# Minibinder design against a dienelactone hydrolase domain

The target is a dienelactone hydrolase domain-containing protein from Agaricomycetes.

Target sequence: MRKNIKHTWSGYCFGAPFVMDLCAAGSVVAGALAHPAFIDESHFEKLEGPLLLSCPEDDFTFPHAARRRAEDIMVSRKCTYYFQVFSGVKHGFAVRGDPDIETERWAKEESARGIKEWFDRFTA

Starting binder sequence: DRERRRRYRELKRRLKAAADDPEAVRRIVREAAREFRRLDPGSRVRVTPLPNEVILAFPPDDVEFSVRYVEAN

A model of the two together, with the target as the first chain:
Amino acid sequence: MRKNIKHTWSGYCFGAPFVMDLCAAGSVVAGALAHPAFIDESHFEKLEGPLLLSCPEDDFTFPHAARRRAEDIMVSRKCTYYFQVFSGVKHGFAVRGDPDIETERWAKEESARGIKEWFDRFTA
Amino acid sequence: DRERRRRYRELKRRLKAAADDPEAVRRIVREAAREFRRLDPGSRVRVTPLPNEVILAFPPDDVEFSVRYVEAN
Repeated sequence: MRKNIKHTWSGYCFGAPFVMDLCAAGSVVAGALAHPAFIDESHFEKLEGPLLLSCPEDDFTFPHAARRRAEDIMVSRKCTYYFQVFSGVKHGFAVRGDPDIETERWAKEESARGIKEWFDRFTA
Repeated sequence: DRERRRRYRELKRRLKAAADDPEAVRRIVREAAREFRRLDPGSRVRVTPLPNEVILAFPPDDVEFSVRYVEAN
């Protein structure tokens, strides 16, 4: 069995710290987070490799101030990142978004599309 | 729910150690899915038709993570 297989990981809510830890170890080709929870500045200070963040505008688990700090750190470290912020949706939108509400349906679908395209970009 | 959190921490350690090995990850996730379904019947694991993606989710709340494997080169 070959040992040079590459992998990409996405983490939703409670899965986010795990994905950030994997990225920090340098073993992931690209990572993606959706409405992340339990992450802090140290995760971004240690980030290696490309990261997509897919976030609702208002999220008690990763609030506006934390998003701004995360972006500041990634900019200062010249990380490769893509930061999506969806207005009108809340924590859980990428999984539990209501398909009968246009804003939630669009954000849920766009988040999934963005993650797929991010991973395709780094695994082509 | 202390048991669930303990099992989840152990799962993460095993996955981190085996992350480069798709067969090990699939085995670990299958075992974990059985364990979590006993503790929480809504738990699920999704395996795509391609052998290169694994999803672990904890309904009704959240998808925890997914992984896609790609051969180098």

All structures and effects described here were predicted by computation, not measured.

## Around target H7 and the adjoining strand

Replacing binder D20 with glycine (D20G) was predicted to diminish binding. The aspartate, in the loop after the first helix, had hydrogen-bonded to target H7. Glycine has no side chain to do this, and the variant could not be placed reliably on the target. The bond may have helped steady the starting design, which was retained.

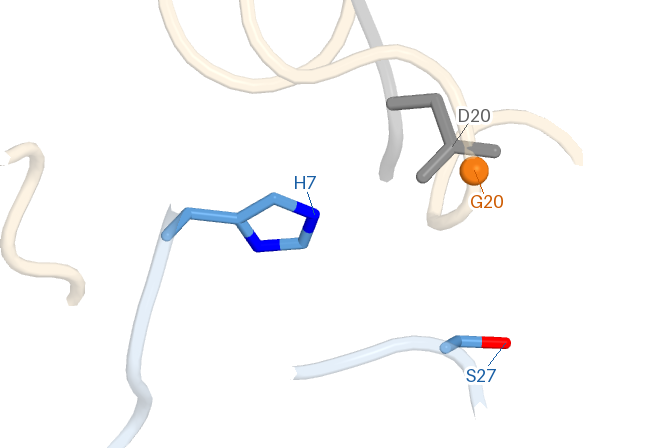
D20G near target H7 and S27, with the old side chain in gray, the new in orange and target residues in blue. Here and below, any dashes link polar atoms that lie close in one sampled model; a bond that most other predictions lack is treated as absent in the text.

With binder replacements D21Q, S66G and E71T together, computed binding went down and the binding position became uncertain. D21 had no steady target contact, and E71 only grazed target N4 and I5. S66, in the binder's third strand, had bonded to target S10 through both backbone and side chain. Glycine could have loosened that pairing, but its effect was not isolated.

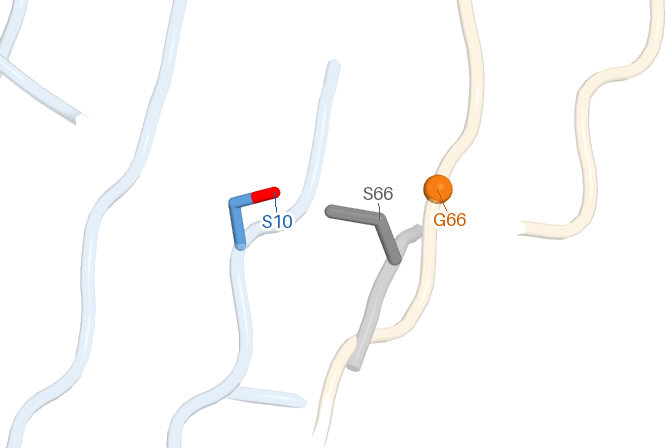
S66G beside target S10, with the variant laid onto the earlier design's pose.

The binder combination L15V, R68L and Y69M was expected to reduce affinity. L15 had rested on target F18, and Y69 on target I5 and H7. R68 had made a backbone hydrogen bond with target T8 and a salt bridge with target D120. No dependable complex emerged, and the shorter side chain, lost charge or lost ring could each have contributed.

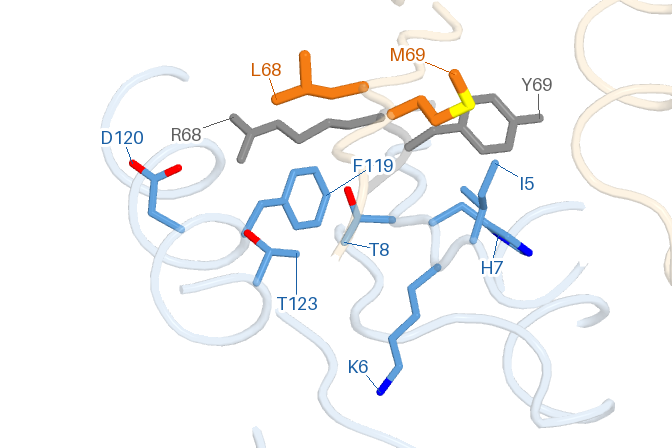
R68L and Y69M near target I5, H7, T8 and D120, with the variant laid onto the earlier pose.

Predicted affinity was lower with E23D, in the binder's second helix, and the variant's placement was unclear. E23 had no consistent contact with the target, so the contacts do not explain the result. Aspartate generally suits helices less well than glutamate, which may have mattered.

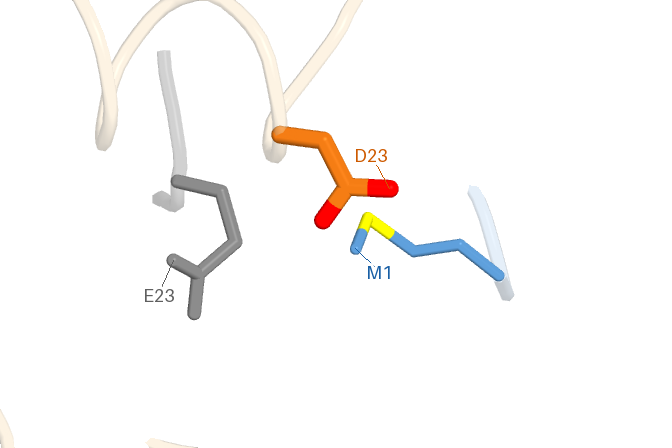
E23D near target M1, with the variant superimposed on the earlier pose.

Y69D, in the binder's third strand, was predicted to diminish binding sharply. The tyrosine ring had covered target I5 and H7, whereas the variant had no convincing bound position. A short, charged side chain is probably a poor substitute against isoleucine and a histidine ring.

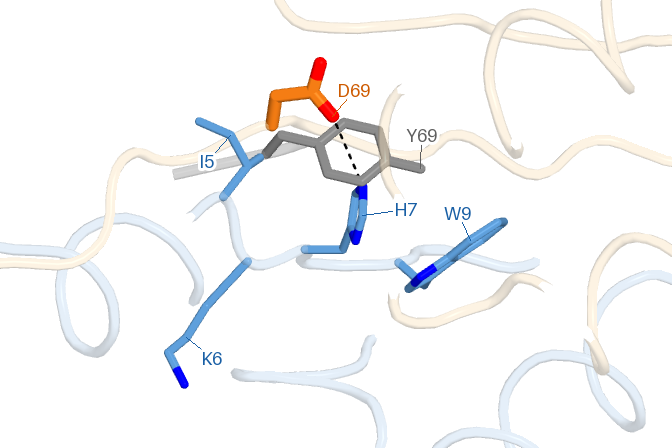
Y69D among target I5, K6, H7 and W9.

## The aromatic residues W9, Y12 and F18 of the target

Computed binding fell steeply with L15F, in the binder's first helix. Leucine had packed against target F18, and with phenylalanine the complex could not be modelled with confidence. Both side chains are hydrophobic, so the larger, rigid ring was probably the wrong shape for the space.

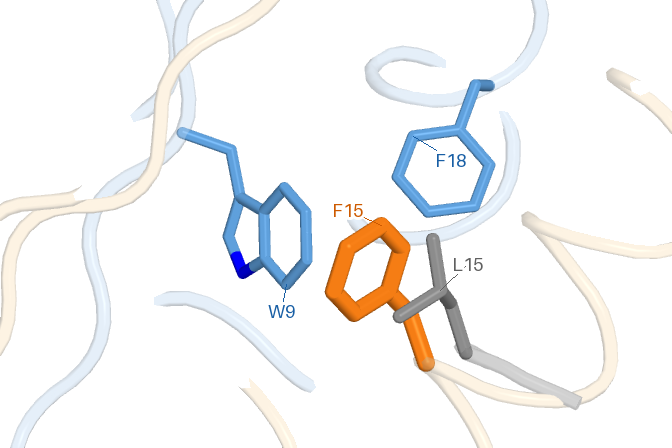
L15F beside target W9 and F18.

Binder V67P was expected to hurt affinity badly. Valine had lain against target W9, midway along the strand that pairs with the target. Proline lacks a backbone NH and restricts the chain's shape, so it likely distorted that strand. No reliable bound arrangement was found.

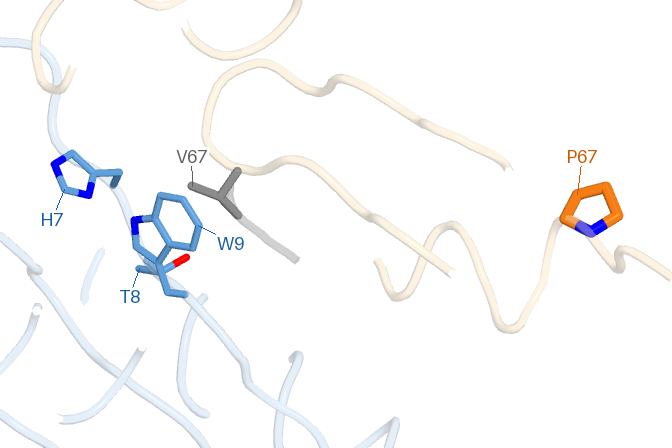
V67P near target H7, T8 and W9, with the variant laid onto the earlier pose.

V63L, in the loop leading into the binder's third strand, lowered predicted affinity and left the docking in doubt. Valine had touched target Y12 and V95. Leucine is longer and branches farther from the backbone, so this spot may prefer a more compact side chain.

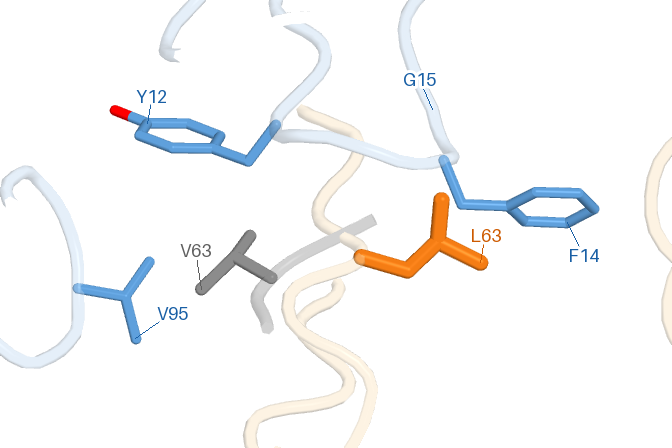
V63L among target Y12, F14, G15 and V95.

With binder L15H, predicted affinity was much lower. The leucine's contact with target F18 gave way to an uncertain placement, as it had with phenylalanine. Histidine adds polarity as well as a flat ring, and the results together suggest that this position suits a nonpolar, aliphatic side chain.

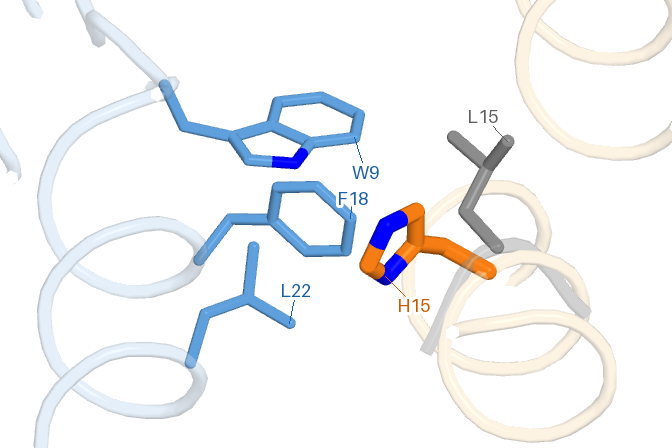
L15H near target W9, F18 and L22.

## Along the binder's pairing strand

A72V, near the binder's C-terminus, was predicted to boost binding. Like alanine, valine made a backbone hydrogen bond with target N4 and packed against target N4 and K6. Since the partners were unchanged, the gain may have come from fuller packing or from valine's preference for an extended backbone. This variant became the best design so far and the base for the next replacement.

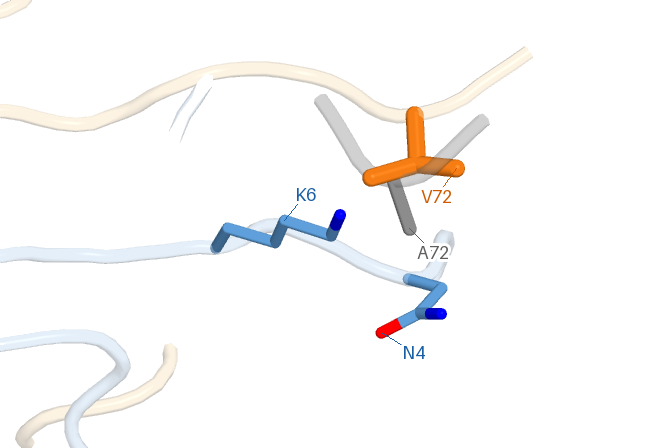
A72V against target N4 and K6.

Computed binding went down with binder S66Q. The backbone bond to target S10 survived, but the serine's side-chain bond to it was lost. A new hydrogen bond from the backbone of binder A19 to target H7 did not compensate. Glutamine may be too long to fit neatly opposite S10, and serine was kept.

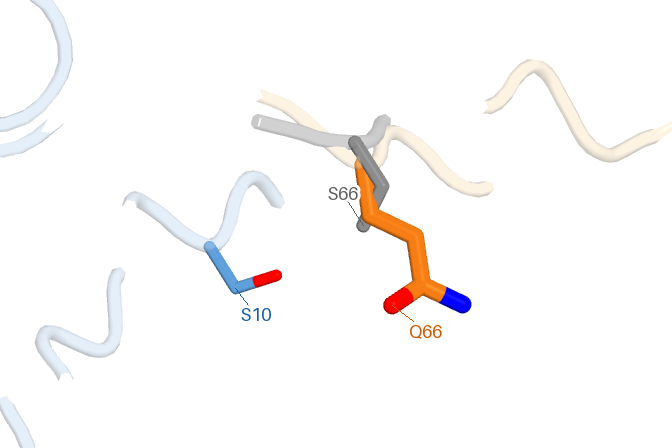
S66Q opposite target S10.

Binder V72T left predicted affinity about the same. Threonine kept the backbone pairing with target N4 and the packing on target K6, while trading packing on N4 for a side-chain hydrogen bond to its backbone. The two residues have similar branched shapes, which may matter more here than polarity. Valine stayed in the best design so far.

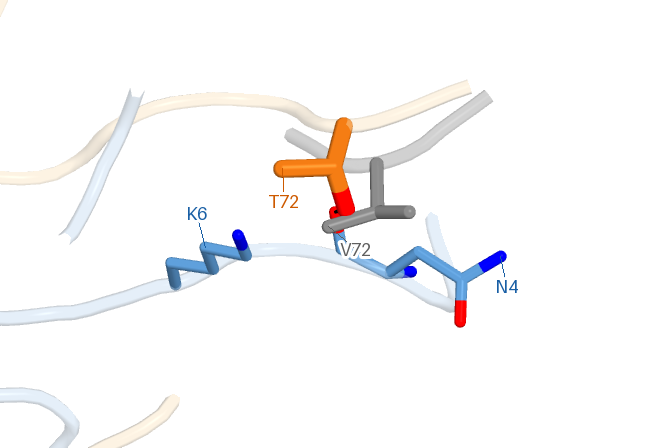
V72T beside target N4 and K6.

D62E, in the binder loop preceding the strand, made little difference to computed binding. Aspartate had formed a salt bridge with target R96, and glutamate preserved it while also packing against that arginine. Either acid seemed able to reach the charge, and the replacement was not carried forward.

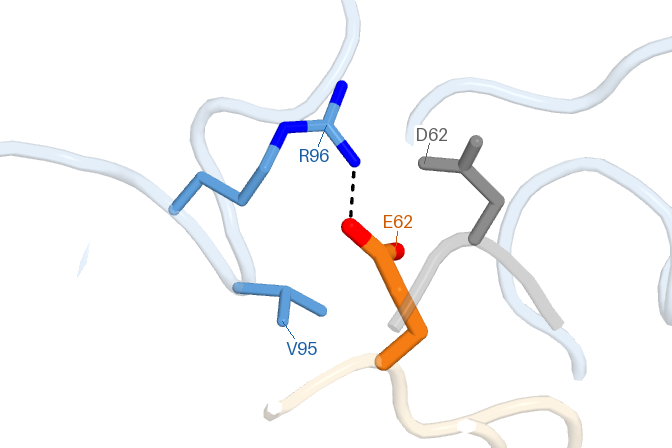
D62E near target V95 and R96, with the old binder laid onto the new pose.

Binder R68A was expected to reduce affinity greatly. Arginine had paired its backbone with target T8 and reached across to target D120. Alanine can supply the backbone groups but not the salt bridge, and the variant had no trustworthy bound position. This suggests that strand pairing alone was insufficient here.

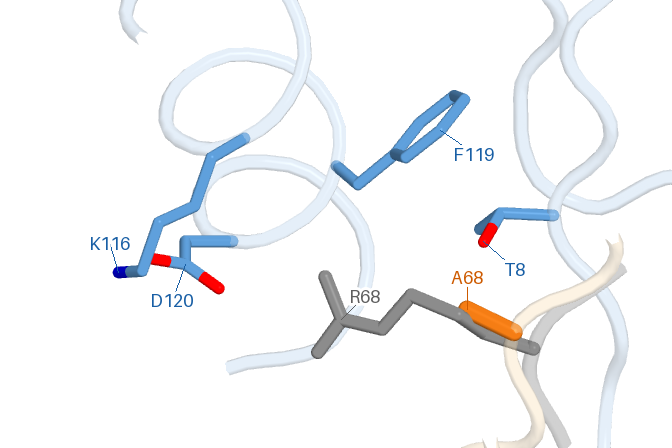
R68A near target T8, K116, F119 and D120.

Tryptophan at the same binder position, R68W, also brought a large drop in predicted binding and an unresolved placement. It offered bulk but no positive charge for target D120. Taken with the alanine result, this points to arginine's charge and flexible reach as the likely requirements.

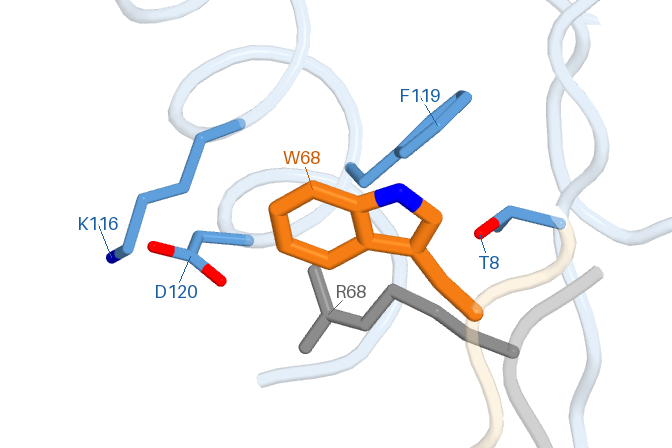
R68W near target T8, K116, F119 and D120.

## The binder's first helix and the loops at the interface

Predicted affinity was far lower when Y8E, L15F and K16H were combined in the binder's first helix. Y8 had only brushed target F14 and G15, while L15 had packed on target F18 and K16 on target L22. The variant could not be confidently docked. L15F alone had caused a large predicted loss in the starting design, so it may account for this one, leaving the other replacements' effects unknown.

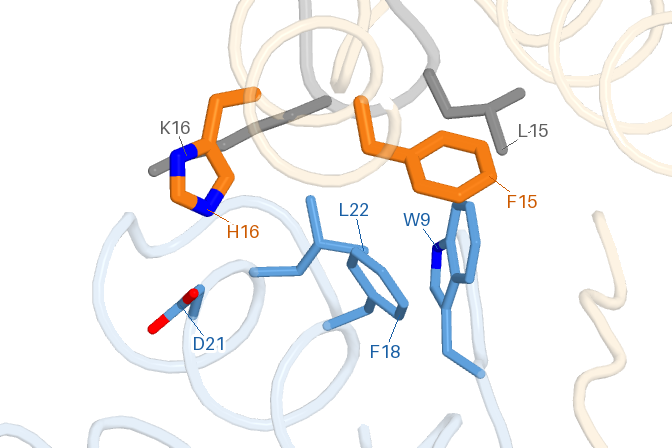
K16H and L15F near target W9, F18, D21 and L22.

Binder K12D was expected to hurt binding. Lysine had lain against target F18, a contact its long hydrocarbon stem is well suited to make. Aspartate is shorter, oppositely charged and less favorable in a helix. Any of these differences could have mattered, and the bound geometry was too uncertain to distinguish them.

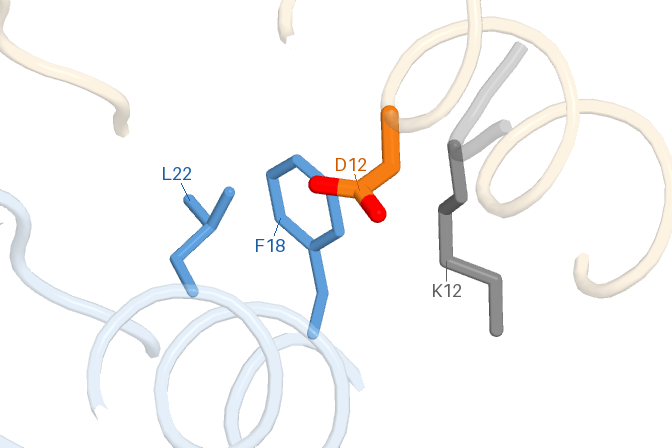
K12D near target F18 and L22, with the variant overlaid on the earlier pose.

The binder replacements K16R, V63T and E64V together were expected to enhance affinity. R16 packed on target L22 as lysine had. V63 had by now only a faint contact with target Y12, whereas T63 packed on target F14. V64 kept glutamate's backbone bond to Y12 and added packing against it, plausibly because valine suits both a strand and an aromatic neighbor.

Contacts also shifted elsewhere. Binder A19 and V25 came to rest on target W9 while binder F65 left it, and binder D20 exchanged its hydrogen bond to target H7 for simple packing. No single replacement can be credited, and all three were carried forward with V72 as the best design so far.

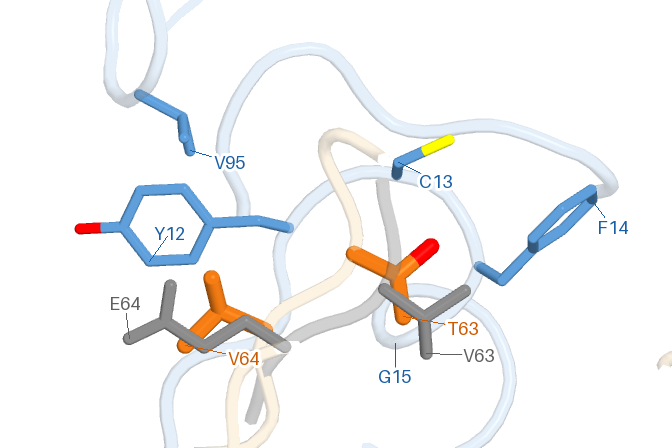
E64V and V63T near target Y12, F14, G15 and V95.

Binder D20G was then tried in this new background, and computed binding went up. Aspartate had been packing against target H7, and glycine made only marginal contact with it. The same replacement had been predicted to hurt the starting design, where D20 was hydrogen-bonded to H7. With that bond already gone, removing the charged side chain or freeing the loop may have become an advantage. The glycine was kept.

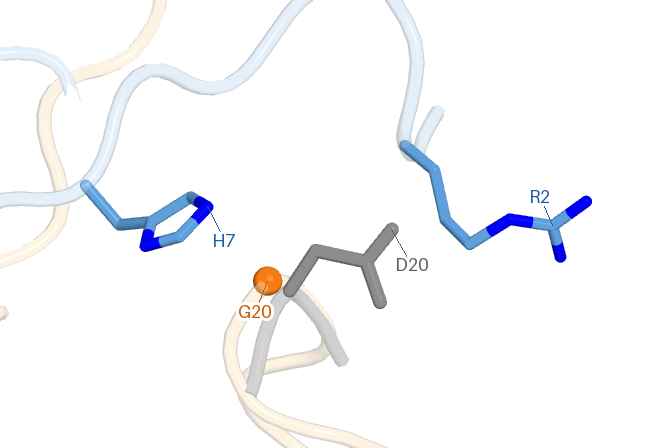
D20G near target R2 and H7.

## The resulting complex

The best design overall carried K16R, D20G, V63T, E64V and A72V. Its predicted affinity was far higher than that of the starting binder, and its interface was modelled with confidence.

Final binder sequence: DRERRRRYRELKRRLRAAAGDPEAVRRIVREAAREFRRLDPGSRVRVTPLPNEVILAFPPDDTVFSVRYVEVN

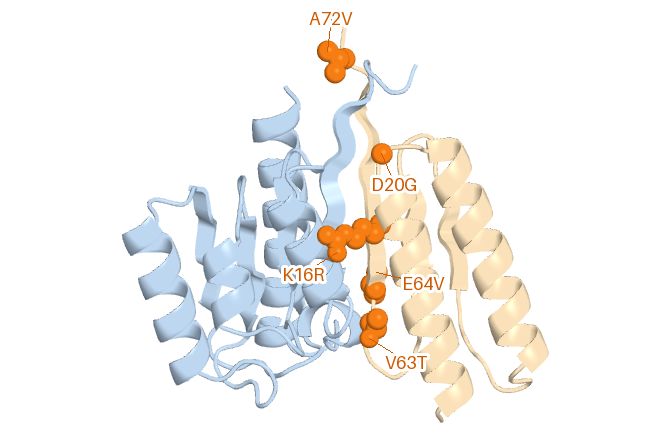
The whole final complex, with the target in pale blue, the binder in pale orange and side chains that differ from the start as orange spheres.

## What this target wants from a binder

The predictions favored an unbroken strand pairing, with binder positions 64, 66, 68, 70 and 72 bonded through the backbone to target Y12, S10, T8, K6 and N4. Along this stretch they favored valine at binder 67 against target W9 and tyrosine at 69 over target I5 and H7, and strongly disfavored proline and aspartate at those respective sites. Valine or threonine suited position 72. Serine did better than glutamine at 66, although its side-chain bond was absent from the final model.

The clearest charge preference was for binder R68 opposite target D120, where both alanine and tryptophan were heavily penalized. Either acid at binder 62 could pair with target R96. Binder R16 also bridged to target D21 in the final model, but its contribution was never isolated.

On the aromatic face, binder K12, L15 and F65 met target F18, while binder A19 and V25 joined V67 on target W9. The predictions favored leucine over rings at binder 15, and lysine over aspartate at 12. They disfavored leucine at 63, and supported T63 and V64, against target F14 and Y12, only as a group with R16. At binder 20 the preference depended on context: aspartate was favored while it hydrogen-bonded to target H7, and glycine once that bond had gone.